Nanobody substitutions against an ADP-ribosyl-(dinitrogen reductase) hydrolase

The target is ADP-ribosyl-(dinitrogen reductase) hydrolase from Gammaproteobacteria, possibly a single domain of it: MLEITDKIREKLKNKHNVSENMVREAFANRQGCFLKDQREKHGTIPPTHWFVSETDNGIKLKVCFIHLDGVFYIKTAYRANLSEQRIYEKYGS

The starting nanobody, numbered sequentially along its chain, is: QVQLQESGGGLVQAGGSLRLSCAASGSSIIDYIPGWYRQAPGKQRELVAVIFRRATRYADSVKGRFTISRDNAKNTVYLQMDSLRPEDTAVYYCNAVDFEDDDLVYWGQGTQVTVSS

Backbone model:
């Protein structure tokens, strides 16, 4: 189950040109695992995880989220750069 | 930007209870991860409790005695403190970490809690 707040939905649309449907497609099409973001600033919340997947139209999307009790709280999503794609291919596949 | 204002501190006898409030303005608290911290004289500021959606986390020293909660309609975060001990004496601060950018952290000015024996 995905949660995308109004604030996040607006940022994804306006800053990254990413729709909620693109995020849902990226989750549905995911073939690799979730990777943990090692840059914890406040170690008291669930850590951020991320993955790279493709939308139905072939856009490689990086999705960052917090997972808690079966809910994926979306922090951001944007088109993955080549470095992020290579990292995910190496460690997430 | 969110602004935070604590209230509810004061003097209370050991074994007593106190409820702190942290009123948020300027932004909805739902876009943040709120927490309570405390600092006793001569000590470093320490985490007391944090809440994210339905999940809560507490310092071991307060588990079972303190409860963090939120009321999104009132844009307010609470810390219910029960079975208070003299070592709970401190200035209590609420904060709010921006969910999108956890480098953005906003703090209240603090409220004094003093527990007498």
């Amino acid at each position: 189950m995905l949660e995308i707040t109004d604030k996040i939905r607006e940022k994804l649309k306006n800053k990254h040109n990413v729709s909620e449907n693109m995020v849902r497609e990226a989750f549905a099409n995911r073939q690799g695992c979730f990777l943990k973001d090692q840059r914890e600033k406040h170690g008291t919340i669930p850590p951020t995880h991320w993955f790279v997947s493709e939308t139905d139209n072939g856009i490689k999307l990086k999705v960052c989220f917090i997972h808690l009790d079966g809910v994926f709280y979306i922090k951001t999503a944007y088109r993955a750069n080549l470095s992020e794609q290579r990292i995910y291919e190496k460690y997430g596949s | 930007q969110v602004q935070l204002q604590e209230s509810g501190g004061g003097l209370v006898q050991a074994g007593g209870s106190l409820r702190l409030s942290c009123a948020a303005s300027g932004s909805s608290i739902i876009d943040y991860i709120p927490g309570w911290y405390r600092q006793a004289p001569g000590k470093q500021r320490e985490l007391v409790a944090v809440i994210f959606r339905r999940a809560t986390r507490y310092a071991d020293s307060v588990k079972g005695r303190f409860t963090i909660s939120r009321d999104n309609a009132k844009n307010t975060v609470y810390l219910q403190m029960d079975s208070l001990r003299p070592e709970d004496t401190a200035v209590y601060y609420c904060n709010a970490v921006d969910f999108e950018d956890d480098d953005l952290v906003y703090w209240g000015q603090g409220t004094q809690v003093t527990v007498s024996s």

All structures and binding outcomes here are computed predictions, not measurements.

The first design makes R53->G and R54->M in the binder's CDR2, and is predicted to be deleterious. Originally, R53 forms a salt bridge with target E3 and rests against target Y73, while R54 only grazes target V71. The variant has no reliable pose. Glycine removes the side chain behind both R53 contacts, a plausible cost, though R54->M may also contribute.

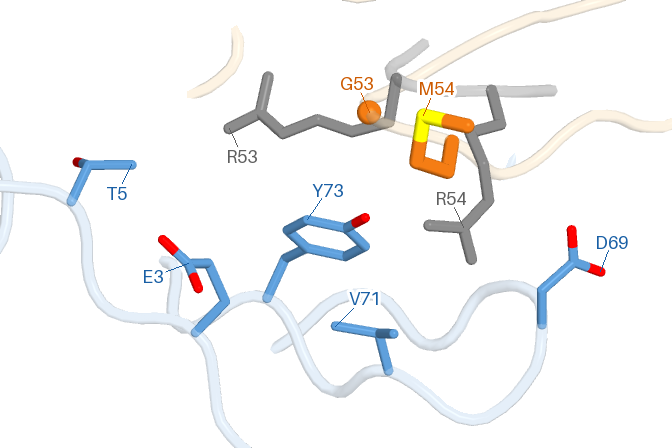
R53->G and R54->M near target E3, V71 and Y73, with old side chains gray, new ones orange and target residues blue. Throughout, dashed lines are the polar contacts of just the one model drawn; the text counts only contacts that most of the models share.

F52->E, also in CDR2, is predicted to be strongly deleterious relative to the starting design. Binder F52 lies against I66, L68 and Y73 on the target's strands, and with glutamate the model cannot place the nanobody confidently. The likely reason is that a carboxylate is costly to bury against a largely nonpolar patch.

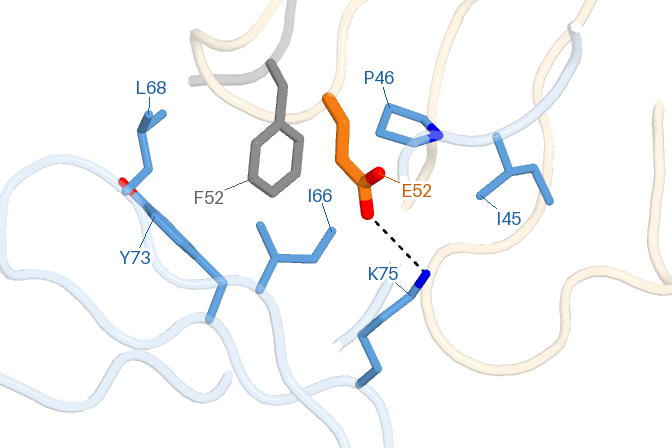
F52->E with target I66, L68 and Y73.

In CDR3, V105->N is predicted to be neutral. The valine has no consistent contact, whereas the asparagine hydrogen-bonds to target H42. Binder V50 and R57 also reach target I45, and binder F52 reaches target P46. Added contacts evidently need not improve a design, and the starting sequence remains the running best.

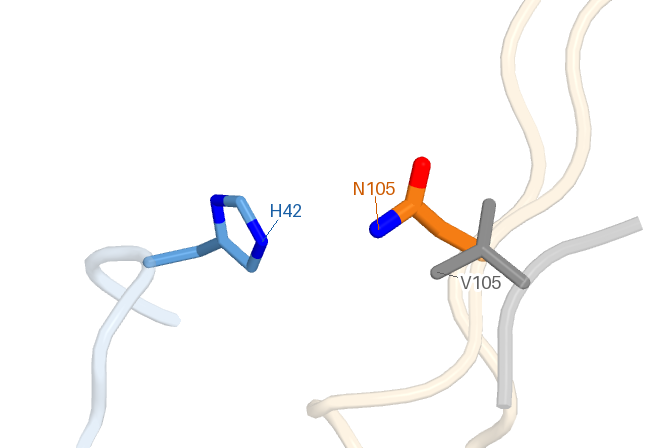
V105->N with target H42.

Pairing R53->I with F99->N in CDR3 gives a design predicted to be deleterious. Binder F99 normally nestles among target I8, on a helix, and the strand residues I66, Y73, I74 and K75. No dependable pose emerges for the variant. A small polar amide probably suits this site poorly, but isoleucine also removes the charge at binder position 53, so the causes cannot be separated.

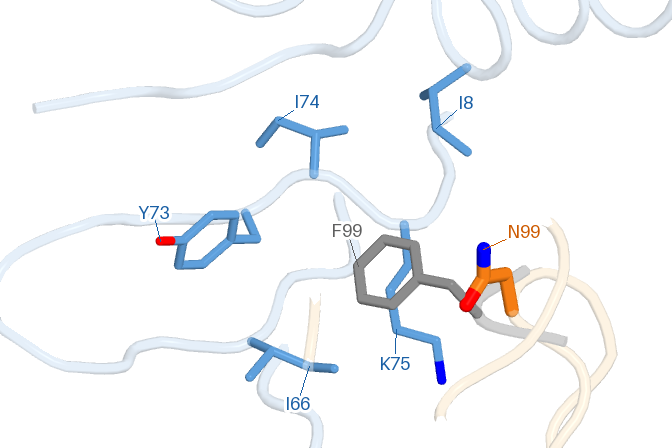
F99->N with target I8, I66, Y73, I74 and K75.

The next design, R53->K with R57->E in CDR2, is predicted to be deleterious. Lysine keeps the charge that binder R53 offers target E3, and binder R57 has no stable contact to lose, yet the pose becomes uncertain. The contacts do not explain this result.

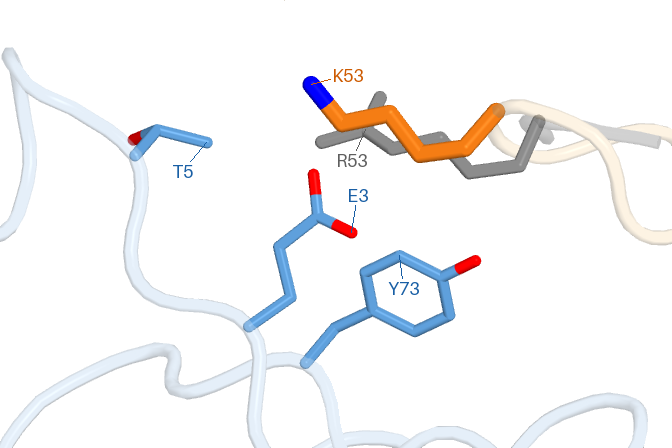
R53->K with target E3, T5 and Y73.

For F52->Y together with R57->E, the predicted effect is neutral. Of the phenylalanine's three target partners, binder Y52 keeps only Y73, while binder E57 takes up target L68. Binder Y37, L47 and V50 gain contacts with target I45, but the salt bridges to target E3 and K11 disappear. Gains and losses appear to balance, and an aromatic replacement at position 52 is tolerated in this pairing. The running best is unchanged.

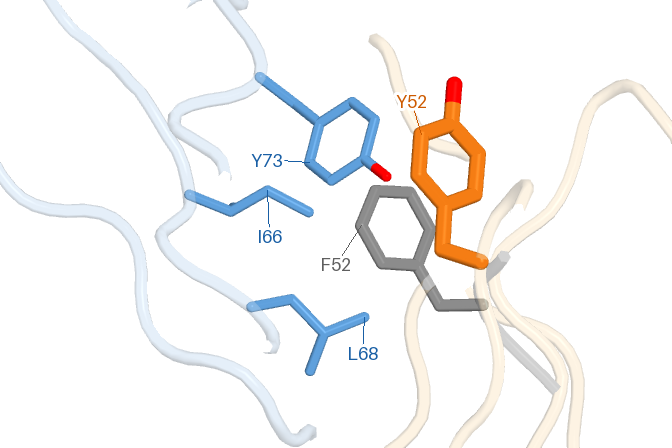
F52->Y with target I66, L68 and Y73.

F52->D with D103->I in CDR3 is predicted to be strongly deleterious. Binder D103 makes only marginal contact with target K41, whereas F52 covers the nonpolar strand patch. The variant's placement is unreliable. Since glutamate alone at position 52 has a similarly large effect, the aspartate is the likelier cause.

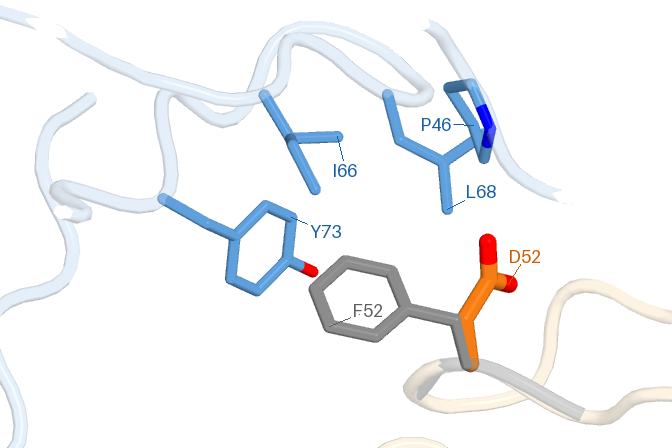
F52->D, overlaid on the earlier design's pose, with target P46, I66, L68 and Y73.

Two CDR3 substitutions, D98->Y and F99->D, are together predicted to be deleterious. They remove the charge that pairs with target K7 and the ring that lies between target I8 and the strands, and no convincing pose results. As with asparagine, a polar side chain at binder position 99 is a reasonable suspect, although it is again not tested alone.

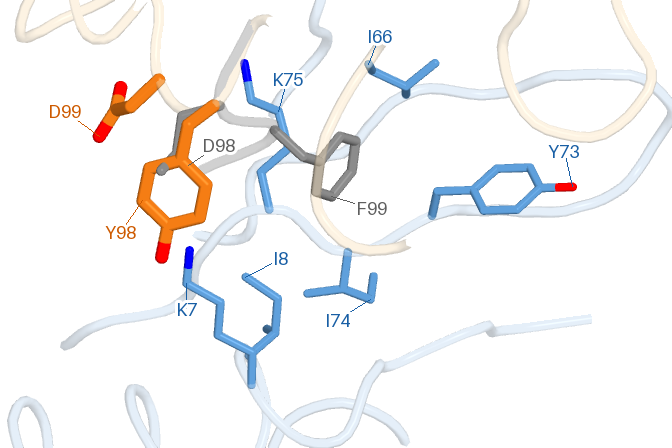
F99->D and D98->Y, overlaid on the earlier design's pose, with target K7, I8, I66 and Y73.

On its own, D98->L is predicted to be neutral and is not kept. Leucine merely brushes target K7, but binder D31 takes over the salt bridge. Binder V50 gains contact with target I45, and binder E100 loses its bridge to target K11. D98 seems dispensable, perhaps because another acidic residue can serve the same lysine.

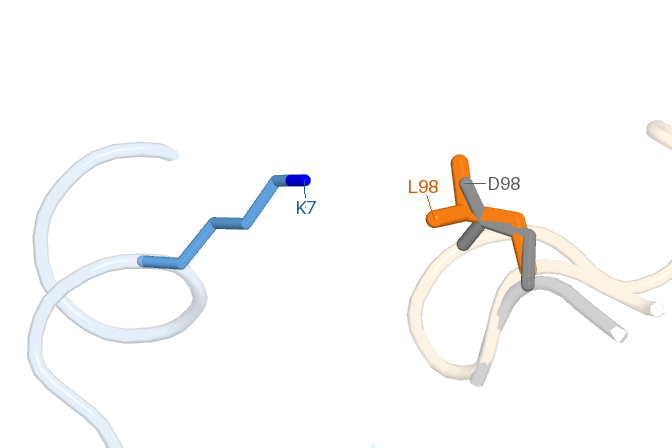
D98->L with target K7.

D31->S in CDR1, combined with R57->N, is predicted to be deleterious. In the running best, binder D31 only skims target K7 and binder R57 has no lasting partner. The variant nevertheless lacks a trustworthy pose. Losing negative charge near K7 might matter, but the contacts offer no clear explanation.

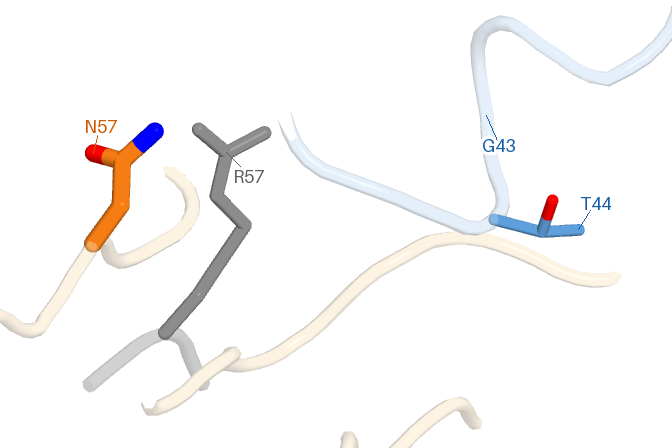
R57->N with target G43 and T44.

With R57->Y and F99->V, the prediction is neutral. Valine gives up the phenylalanine's broad packing and retains just a slight touch on target K75. Meanwhile binder Y57 settles against the target's loop residues I45 and P46, binder V50 meets target I45, and binder E100 leans on target K7. This new packing may offset the loss, so the result does not show that valine alone is harmless. Neither substitution is carried forward.

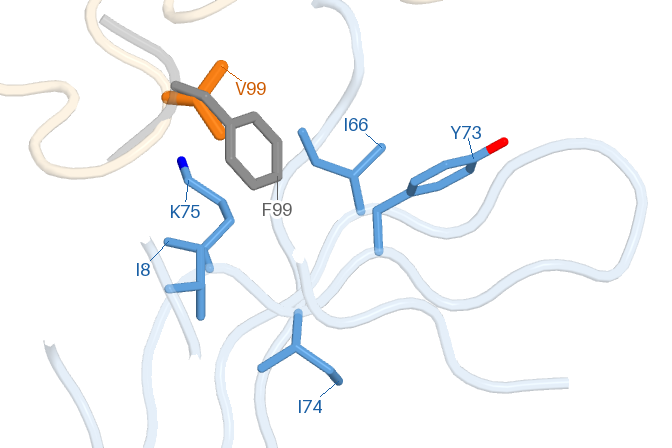
F99->V with target I8, I66, Y73, I74 and K75.

R57->P with D102->L in CDR3 is predicted to be deleterious. Binder R57 has no regular contact and binder D102 hardly reaches target K75, but the variant cannot be positioned with confidence. Proline may distort the binder's backbone, or leucine may be ill suited to the charged surroundings of that lysine.

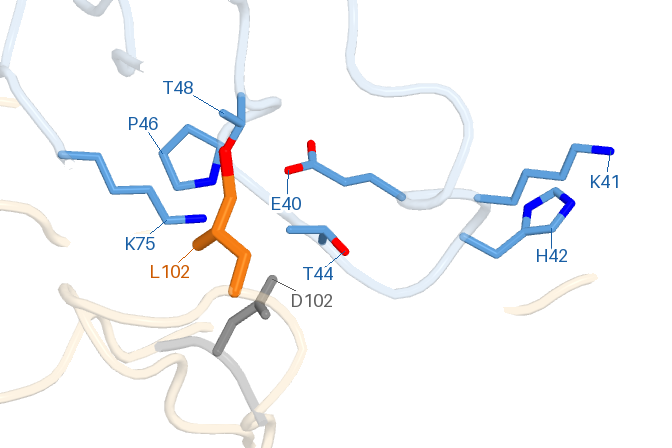
D102->L with target E40, K41, T48 and K75.

The combination of R53->L and D102->S is predicted to be beneficial. Binder L53 keeps the packing against target Y73, while binder R54 takes over the salt bridge to target E3. Binder S102 fits against target E40 and hydrogen-bonds to target E40, T48 and K75. Binder D31 also pairs with target K7, and the framework residue L47 meets target I45.

A hydroxyl can both donate and accept hydrogen bonds, and it avoids the repulsion an aspartate might feel near E40. That could explain the gain, though neither substitution is isolated. Both enter the running best.

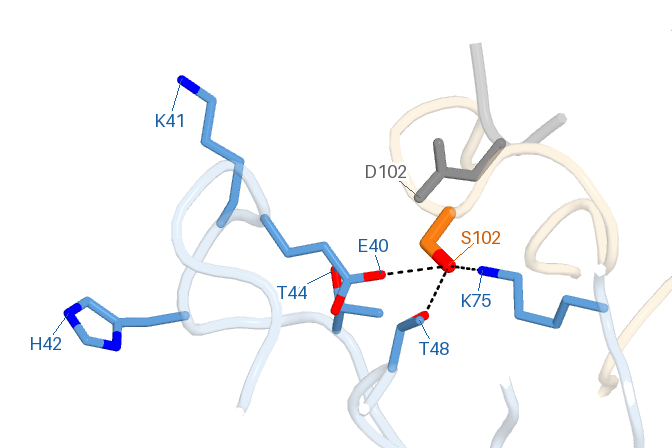
D102->S with target E40, T48 and K75.

Added to this new running best, R57->S is predicted to be beneficial. In this background binder R57 hydrogen-bonds to the backbone of target H67 and lies against target L68. Serine loses the bond and scarcely touches L68, while binder D103 gains packing on target K41. The local contacts do not account for the improvement, though removing a long side chain may let the nanobody seat differently. The substitution is kept.

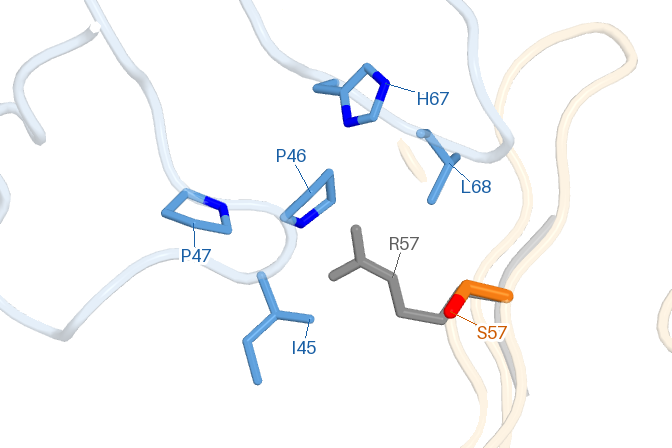
R57->S with target I45, P46, H67 and L68.

A55->S and T56->A, neighbors in CDR2, are jointly predicted to be beneficial. Binder S55 preserves the alanine's packing against target L68 and Y73, and adds hydrogen bonds to the L68 backbone and to Y73. Binder position 56 remains at the fringe of target L68 and D69, and binder S102 loses its bond to target K75. The new serine bonds are the most evident explanation, but a contribution from T56->A cannot be excluded. Both join the running best.

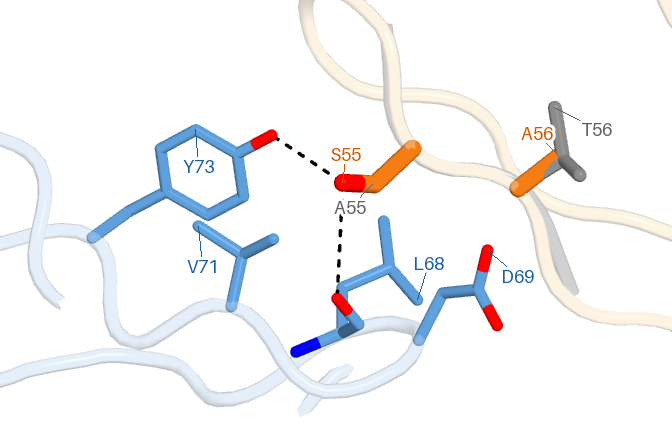
A55->S and T56->A with target L68, D69, V71 and Y73.

S102->K is predicted to be deleterious and is dropped. Binder S102 touches and hydrogen-bonds to target E40. Lysine forms a salt bridge with E40, packs against it and target T44, and bonds to the backbone of target P46, while binder D103 bonds to the backbone of target K41. These richer contacts do not explain the decline. Confining a long, charged side chain near target K75 may cost more than they return.

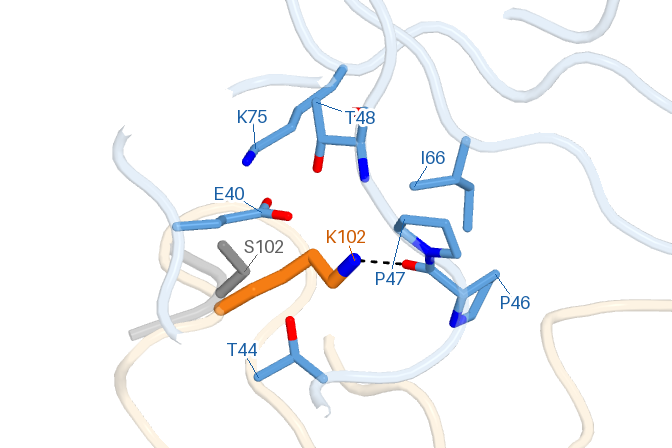
S102->K with target E40, T44, P46 and K75.

The best design overall carries R53->L, A55->S, T56->A, R57->S and D102->S. It has a confidently modelled interface and is predicted to bind far better than the starting nanobody: QVQLQESGGGLVQAGGSLRLSCAASGSSIIDYIPGWYRQAPGKQRELVAVIFLRSASYADSVKGRFTISRDNAKNTVYLQMDSLRPEDTAVYYCNAVDFEDSDLVYWGQGTQVTVSS

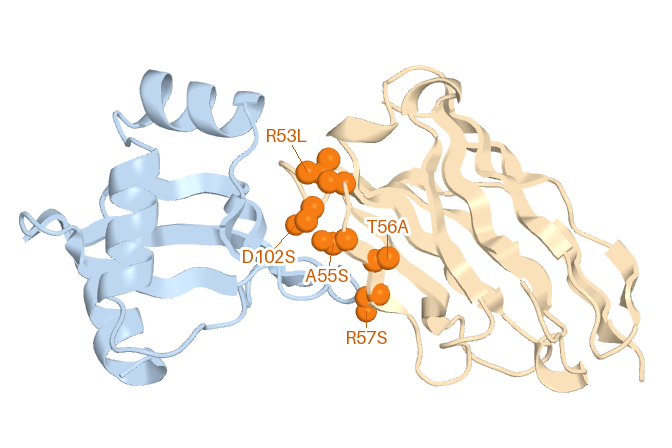
The final complex, with the target pale blue, the binder pale orange and the side chains that differ from the start as orange spheres.

The predictions favor a binder that covers the target's strands with nonpolar side chains. Binder position 52 suits an aromatic ring against target I66 and Y73. F99 spans target I8 and the strands, and its replacement by valine is tolerated alongside new packing elsewhere. L53 rests on target Y73, while binder I33 and L47 meet the target's loop at P46 and I45, respectively.

Around this core, the predictions favor small polar residues. Serine at binder position 55 bonds to target L68 and Y73, serine at 102 bonds to target E40, and serine at 57 outperforms arginine despite making less contact. Acidic E100 pairs with the target's helical K7 and K11, and binder D103 lies against target K41.

The clearest things to avoid are an acidic residue at binder position 52 and lysine at 102. Asparagine or aspartate at 99 also looks unfavorable, although that evidence comes only from paired substitutions. An extra hydrogen bond or salt bridge does not by itself promise better predicted binding.